User: How can a nanobody grip a site that mixes greasy side chains, exposed backbone and acidic residues? The target is SpaK, a surface presentation of antigens protein from Shigella sonnei.

Target sequence: MSNINLVQLVRDSLFTIGCPPSIITDLDSHSAITISLDSMPAINIALVNEQVMLWANFDAPSDVKLQSSAYNILNLMLMNFSYSINELVELHRSDEYLQLRVVIKDDYVHDGIVFAEILHEFYQRMEILNEVL

Starting nanobody: QVQLVESGGGLVQAGGSLRLSCAASGRTSSIYATGWYRQAPGKQRELVAAIAIFGFTKYGDFVKGRFTISRGNAKNTVYLQMNSLSVEDTAVYYCAAHVNLESRLNWYNPDSYDYWGQGTQVTVSS

Predicted complex (target, then binder):
């Protein structure tokens, strides 16, 4: 059973950070909330199996670029992410995307201040990935 | 605890450019916004520019597009590129950091910033 008001959690987090709410592009009854960013993929936030998931879809790099960046990507993926259910940020590959993904522990999805810290850390991981791709 | 060190100040002729740097150390992962403030003699400290996470920025009205705040590749350094300087830009420029998430950032209020550098002098000569 979920008591999470995801829209309000995200709004409280952005309010705490000082960001304008206009960066949220949640279009009503959809389960995913999107935070739009200027120079990077959007942060997507949704309830999946009653757990809060964050993800960002980077354009899939060429195999050559992936090979040249492999060490830096490995170091990024080895960094601990204490808010995640498995203590890590996950990397998933498809034909179109290299996806950065995390499922957040239930302990941390009830306080906008704590969730702001989570958004900040996820964003920092996105910045690192963006620079190496 | 966060320490902030400004650099890049100096003497420049009107119409010239300077780039200020603010290097942060200590618990830099706790910084949610970094701002540049300035204070001329006899005047109150006023916001020049600030940058928050996600890349959001605010500028003081007097900037009028002349200055640009940005974050460096190392992410522990924030830059203020100042172009088209005039004598009215002469002031001590301070770097400031907001780390306290229990109070919302008010971009234009110095009291929202928890840590301050010692300042760097910018002097614009005619």

Reply: It has to cover nonpolar surface without leaving buried polar groups unpaired. All structures here, and all verdicts on whether binding rises, falls or holds, are computed rather than measured. Each round makes replacements in the binder, starting from the running best. Numbering is sequential along each chain, not by an antibody scheme.

User: True or false: with I53L and F56M in CDR2 and W107S in CDR3, the binder binds less well than the starting design.

Reply: False; it is predicted to bind about as well, so the starting design stays. L53 still rests against target I17 and H120 and adds Y123, while M56 covers target C19, P20 and I23 as phenylalanine does. W107 only grazes target G18, whereas S107 hydrogen-bonds to the backbone of target T16. Contacts lost elsewhere may offset the gains.

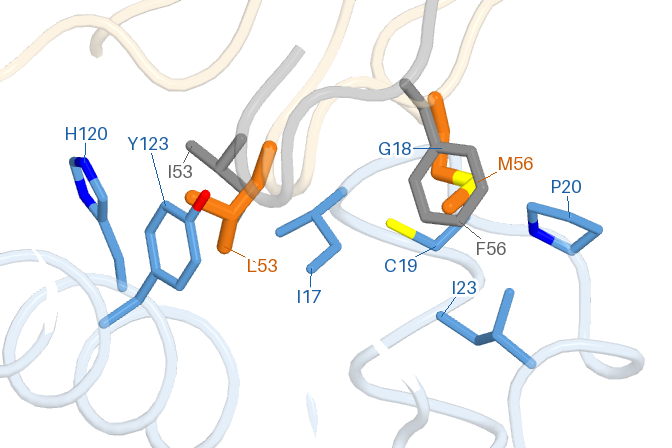
I53L and F56M near target I17, C19, P20 and H120, with old side chains gray, new ones orange and target residues blue. Dashes in these pictures mark polar contacts in a single prediction; the text counts only contacts that most of the models share.

User: Does it attach better after Y32N in CDR1, together with F56V and W107H?

Reply: No, it is predicted to attach less well, and these are dropped. In the running best, Y32 leans on target H120 and F56 covers target C19, P20 and I23. Shrinking both aromatics plausibly removes useful surface, but the variant cannot be placed reliably, so its contacts are unknown.

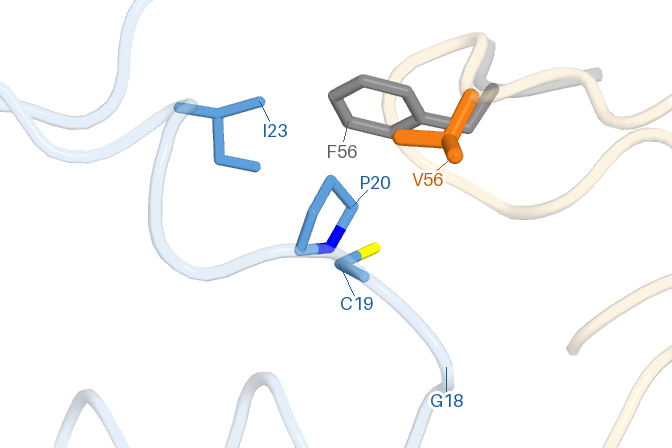
F56V with target G18, C19, P20 and I23.

User: Classify N106D with W107F, both in CDR3, as affinity-enhancing, affinity-reducing or neutral.

Reply: Affinity-enhancing, by prediction, and both enter the running best. F107 settles against target G18, which tryptophan only brushes, while position 106 has no stable contact either way. A smaller ring may sit more easily on glycine's exposed backbone, though the two replacements cannot be separated.

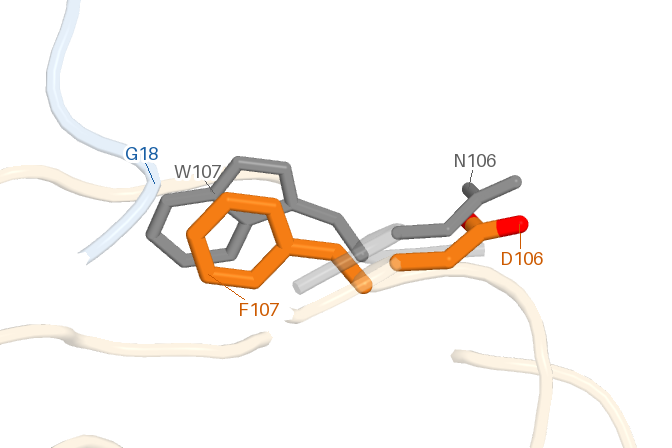
W107F and N106D with target G18.

User: Following I53M and F56N, how does the binder compare with the running best?

Reply: It is modelled to bind worse, so neither is kept. M53 holds target H120 but loses I17. N56 stays against target C19 and P20 and hydrogen-bonds to the backbone of G18. That polar bond may not repay the lost nonpolar contact.

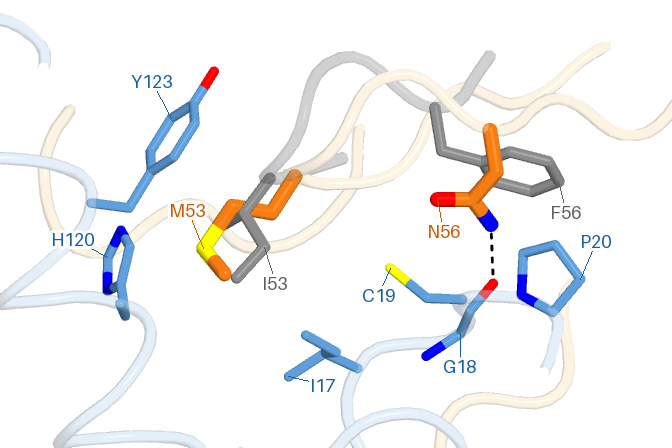
F56N and I53M with target I17, G18, C19, P20 and H120.

User: Any binding benefit from Y32S with F56V?

Reply: None; the pair is a predicted liability and is discarded. Serine scarcely reaches target H120, where tyrosine rests firmly. Valine still meets target C19 and P20, but offers less surface than phenylalanine. Either reduction in size could be responsible.

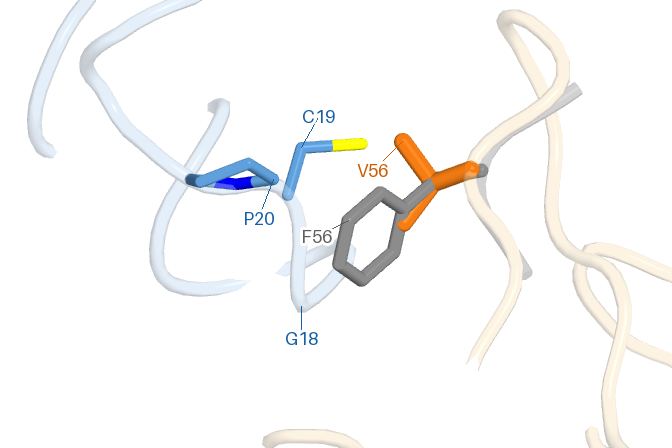
F56V beside target G18, C19 and P20.

User: Rate H98R, in CDR3, for its effect on binding.

Reply: Neutral, the prediction suggests, so the running best stands. Histidine has no lasting contact, and the longer arginine only skims target T16, apparently too lightly to matter.

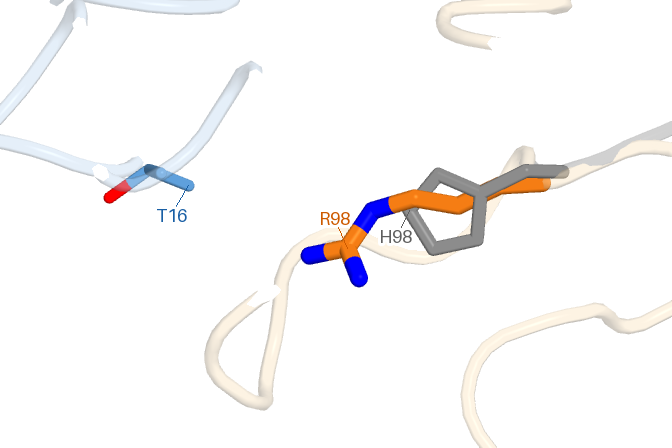
H98R with target T16.

User: True or false: with I53M and the CDR3 replacement S103N, the binder falls behind the running best.

Reply: False; it is predicted to bind better, and both carry forward. This time M53 keeps isoleucine's contacts with both target I17 and H120. N103 lightly touches target T16, where serine has no steady contact, and nearby binder L105 gains a backbone-to-backbone hydrogen bond with that threonine. The gain could come from flexible methionine, a better seated CDR3, or both.

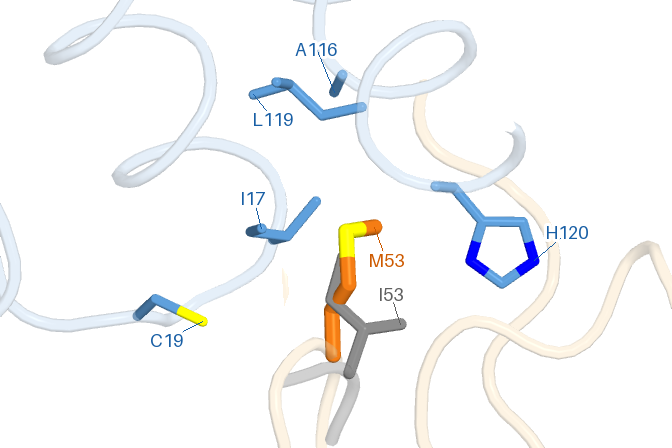
I53M among target I17, A116, L119 and H120.

User: Does it attach better after L105F in CDR3?

Reply: Yes, slightly better in the prediction, and F105 is kept. Like leucine, it lies against target I17 and shares a backbone hydrogen bond with target T16. The broader ring may cover this stretch a little more fully, although its partners are unchanged.

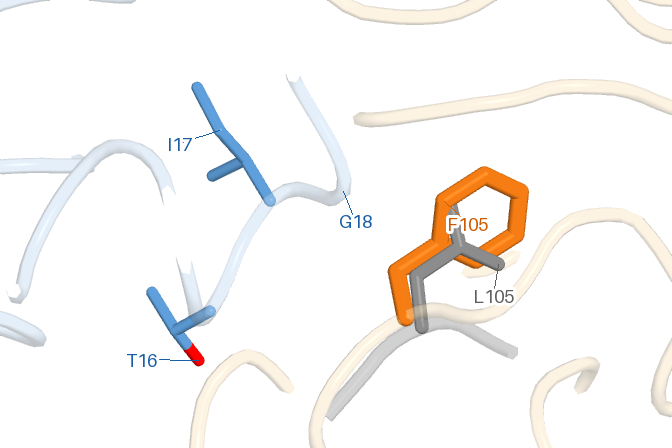
L105F with target T16, I17 and G18.

User: How would you classify the effect of L101M, in CDR3, on affinity?

Reply: As affinity-reducing, by computation, so L101 stays. Both side chains meet target A116 and E117, but with methionine the binder's backbone loses a hydrogen bond to target T16. Branched leucine may hold this part of the loop in a more suitable position.

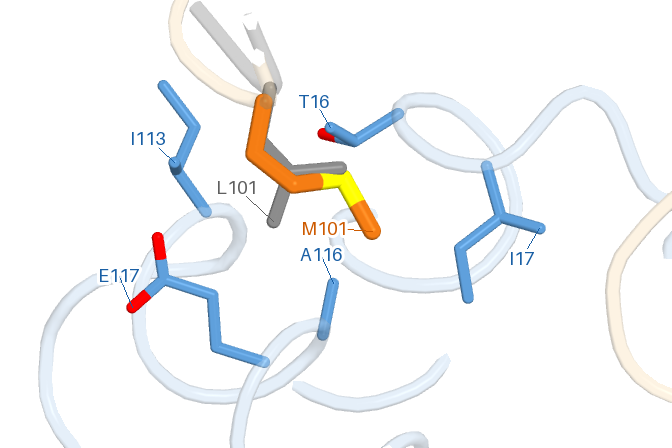
L101M with target T16, A116 and E117.

User: Following M53I and G55S in CDR2, how does binding compare?

Reply: It is predicted to be worse than the running best, which stays. Position 53 still contacts target I17 and H120, and position 55 still just grazes target Y123, so local contacts do not explain the drop. Farther away, binder L101 and F105 lose their backbone hydrogen bonds to target T16, which may contribute.

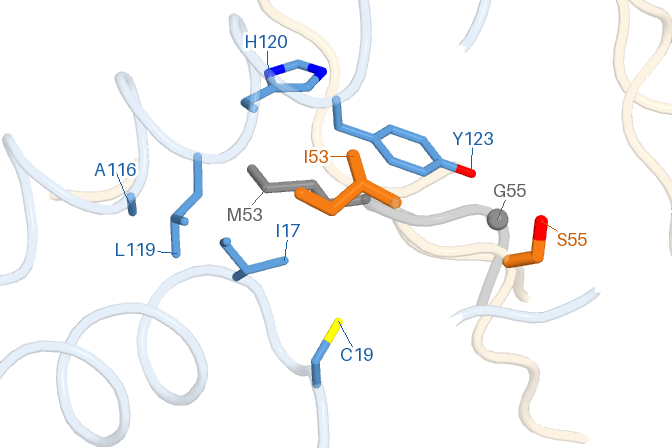
M53I and G55S with target I17, H120 and Y123.

User: Any binding benefit from F105T with F107S?

Reply: None; the modelled effect is harmful, and both are rejected. T105 gives up phenylalanine's contact with target I17 and its backbone bond to T16. Position 107 makes only glancing contacts before and after. Without the two rings, CDR3 seems less firmly seated.

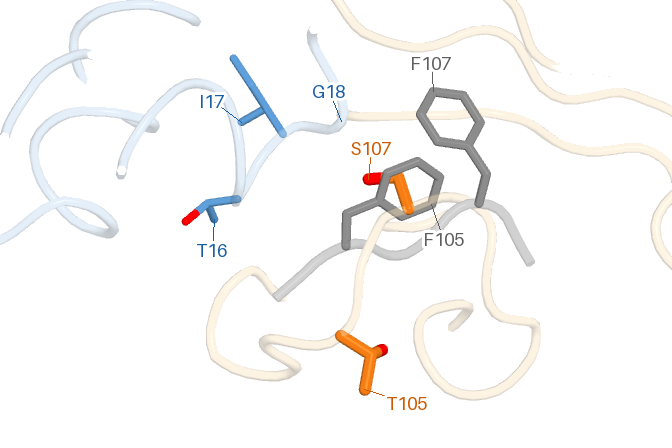
F105T and F107S near target T16, I17 and G18, with the old binder laid onto the new pose.

User: Rate F107S alone.

Reply: Most likely neutral, as computed, and the running best is unchanged. F107 by now only brushes target G18, so little is lost when serine makes no steady contact. This points to F105T as the main cost in the previous round.

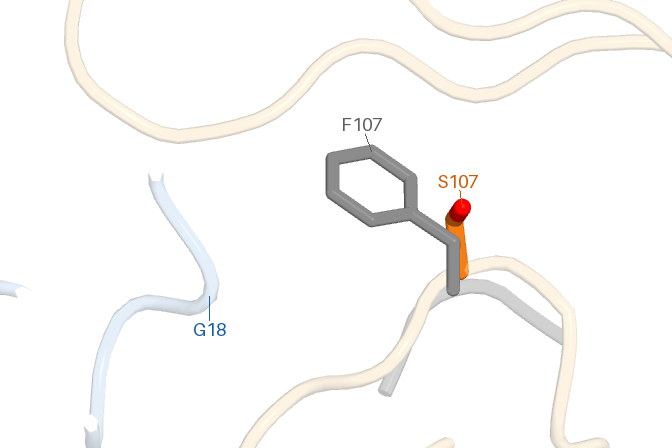
F107S with target G18.

User: True or false: with F54M in CDR2, the binder no longer matches the running best.

Reply: False; predicted binding is about the same, and F54 stays. The ring occupies a hydrophobic pocket of target I17, I35, L37, I43, L119 and Y123. Methionine retains only L37 and Y123 and loses a backbone hydrogen bond to the latter. The contacts do not explain this tolerance, though methionine is also large and nonpolar.

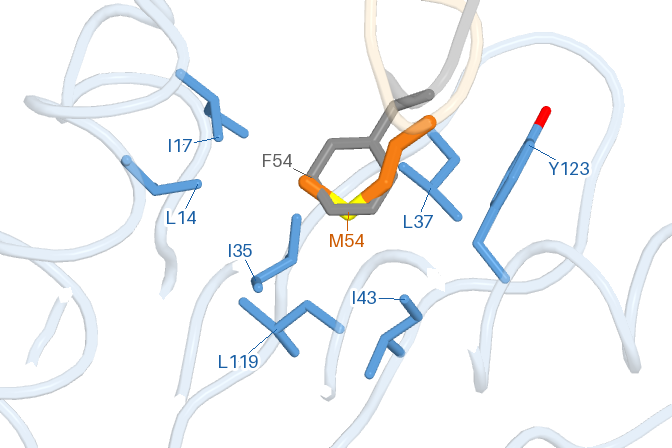
F54M among target I17, I35, L37, I43, L119 and Y123.

User: Does it attach better after H98R, F107Y and S112D, all in CDR3?

Reply: Yes, it is predicted to attach better, and all three are adopted. Unlike histidine, R98 hydrogen-bonds to the backbone of target T16. Y107 turns a light touch on target G18 into close contact and a hydrogen bond to its backbone. Position 112 has no stable contact either way. Pairing exposed backbone plausibly helps, but H98R alone is neutral in an earlier design, and no single replacement can take the credit.

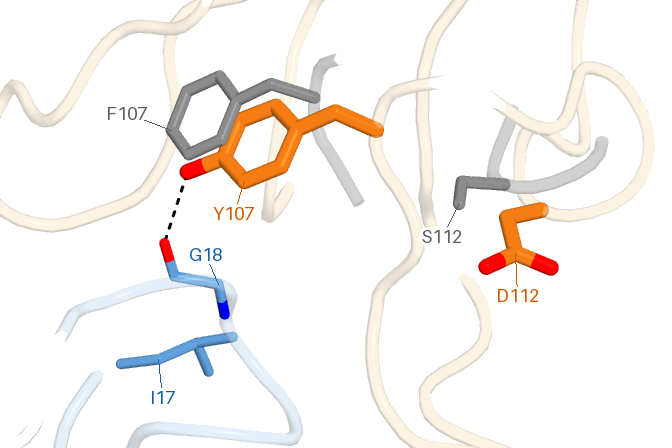
F107Y and S112D with target I17 and G18.

User: Classify F56L with Y107F by its effect on affinity.

Reply: Affinity-reducing in the prediction, so the pair is set aside. L56 keeps target C19 but loses P20, and F107 stays on target G18 without the hydrogen bond. Aromatic rings often sit well on proline, and phenylalanine lacks tyrosine's hydroxyl, so either loss could matter.

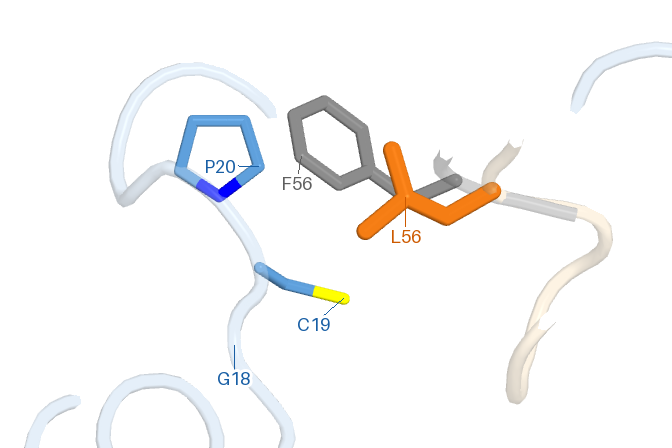
F56L with target G18, C19 and P20.

User: Following A52I in CDR2, how does the binder compare?

Reply: It is expected to bind worse than the running best, so A52 remains. Alanine hardly reaches target I17, while isoleucine presses on target G18 and C19. Meanwhile binder F56 loses target P20, and the backbone bond from binder F105 moves from target F15 to T16. The extra bulk seems to displace its neighbours.

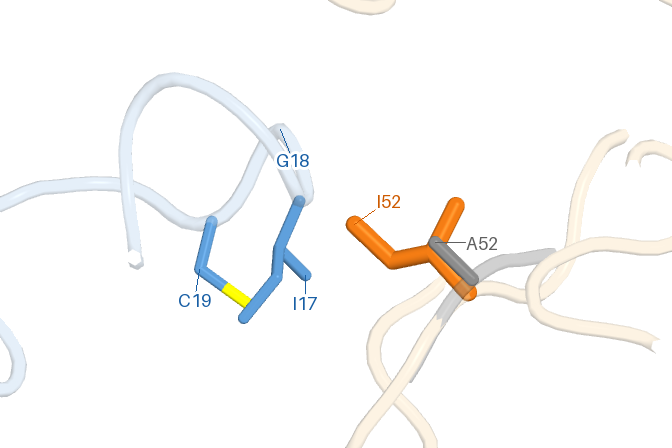
A52I with target I17, G18 and C19.

User: Any binding benefit from L101K with R104W in CDR3?

Reply: None; predicted binding is far worse, and neither is kept. K101 trades leucine's contact with target T16 for target I113 and a salt bridge to E117. W104 rests on target F15 as arginine does. The cost of stripping water from lysine, or of fitting tryptophan into the loop, may outweigh the new charge pair.

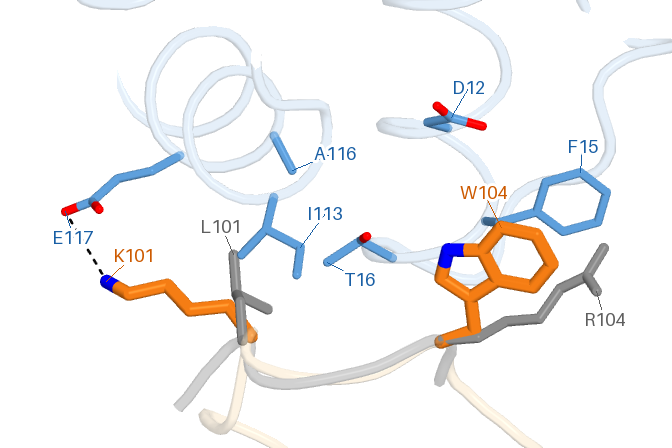
L101K and R104W with target F15, T16, I113 and E117.

User: Rate F105L with D112S.

Reply: Most likely harmful, by prediction, so the running best holds. F105 lies on target I17 and G18 and bonds backbone to backbone with target F15, whereas leucine only skims that stretch. This agrees with the earlier slight preference for phenylalanine, though position 112, still without a steady contact, could act indirectly.

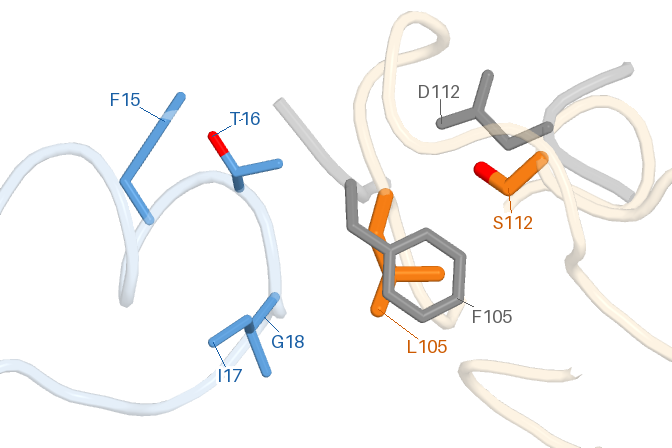
F105L and D112S with target F15, T16, I17 and G18.

User: Which design is best overall?

Reply: The one formed when H98R, F107Y and S112D are adopted. Relative to the start it carries I53M, H98R, S103N, L105F, N106D, W107Y and S112D. It is predicted to bind far better, with a confidently modelled interface.

Final sequence: QVQLVESGGGLVQAGGSLRLSCAASGRTSSIYATGWYRQAPGKQRELVAAIAMFGFTKYGDFVKGRFTISRGNAKNTVYLQMNSLSVEDTAVYYCAARVNLENRFDYYNPDDYDYWGQGTQVTVSS

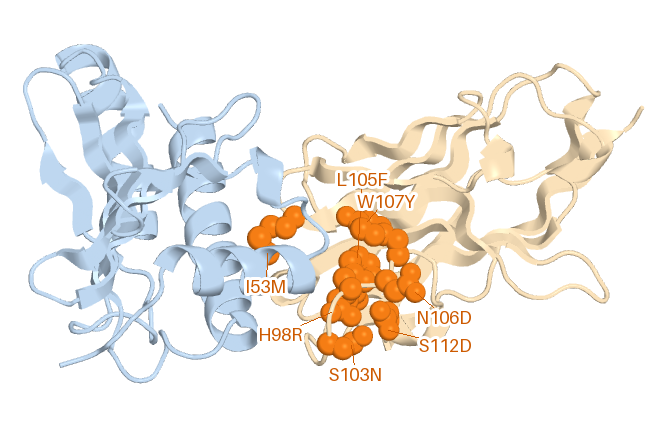
The whole final complex, with the target pale blue, the binder pale orange and side chains that differ from the start as orange spheres.

User: What does this target want from a binder?

Reply: The predictions favor a nonpolar CDR2 beside a CDR3 that pairs with exposed target backbone. In CDR2, M53 covers target I17, L119 and H120. F54 fills the pocket around target L37, I43 and Y123, and F56 covers target C19 and P20. Methionine appears tolerable in place of either ring.

In CDR3, the favored set has hydrogen-bond donors, R98 and Y107, for the backbone of target T16 and G18, plus leucine at 101 and an aromatic ring at 105 over target I17. Binder R104 rests on target F15. Around this core, binder Y32 meets target E117 and H120, the CDR1 backbone bonds to target H120 and Q124, and framework K75 pairs with target E127.

The predictions argue against added bulk at binder position 52 and methionine at 101. From combined replacements, they also disfavor small polar residues at 32 or 105, valine, leucine or asparagine at 56, and lysine at 101 with tryptophan at 104. They favor adding polar bonds while preserving the nonpolar fit, since a new hydrogen bond or salt bridge alone does not ensure better predicted binding.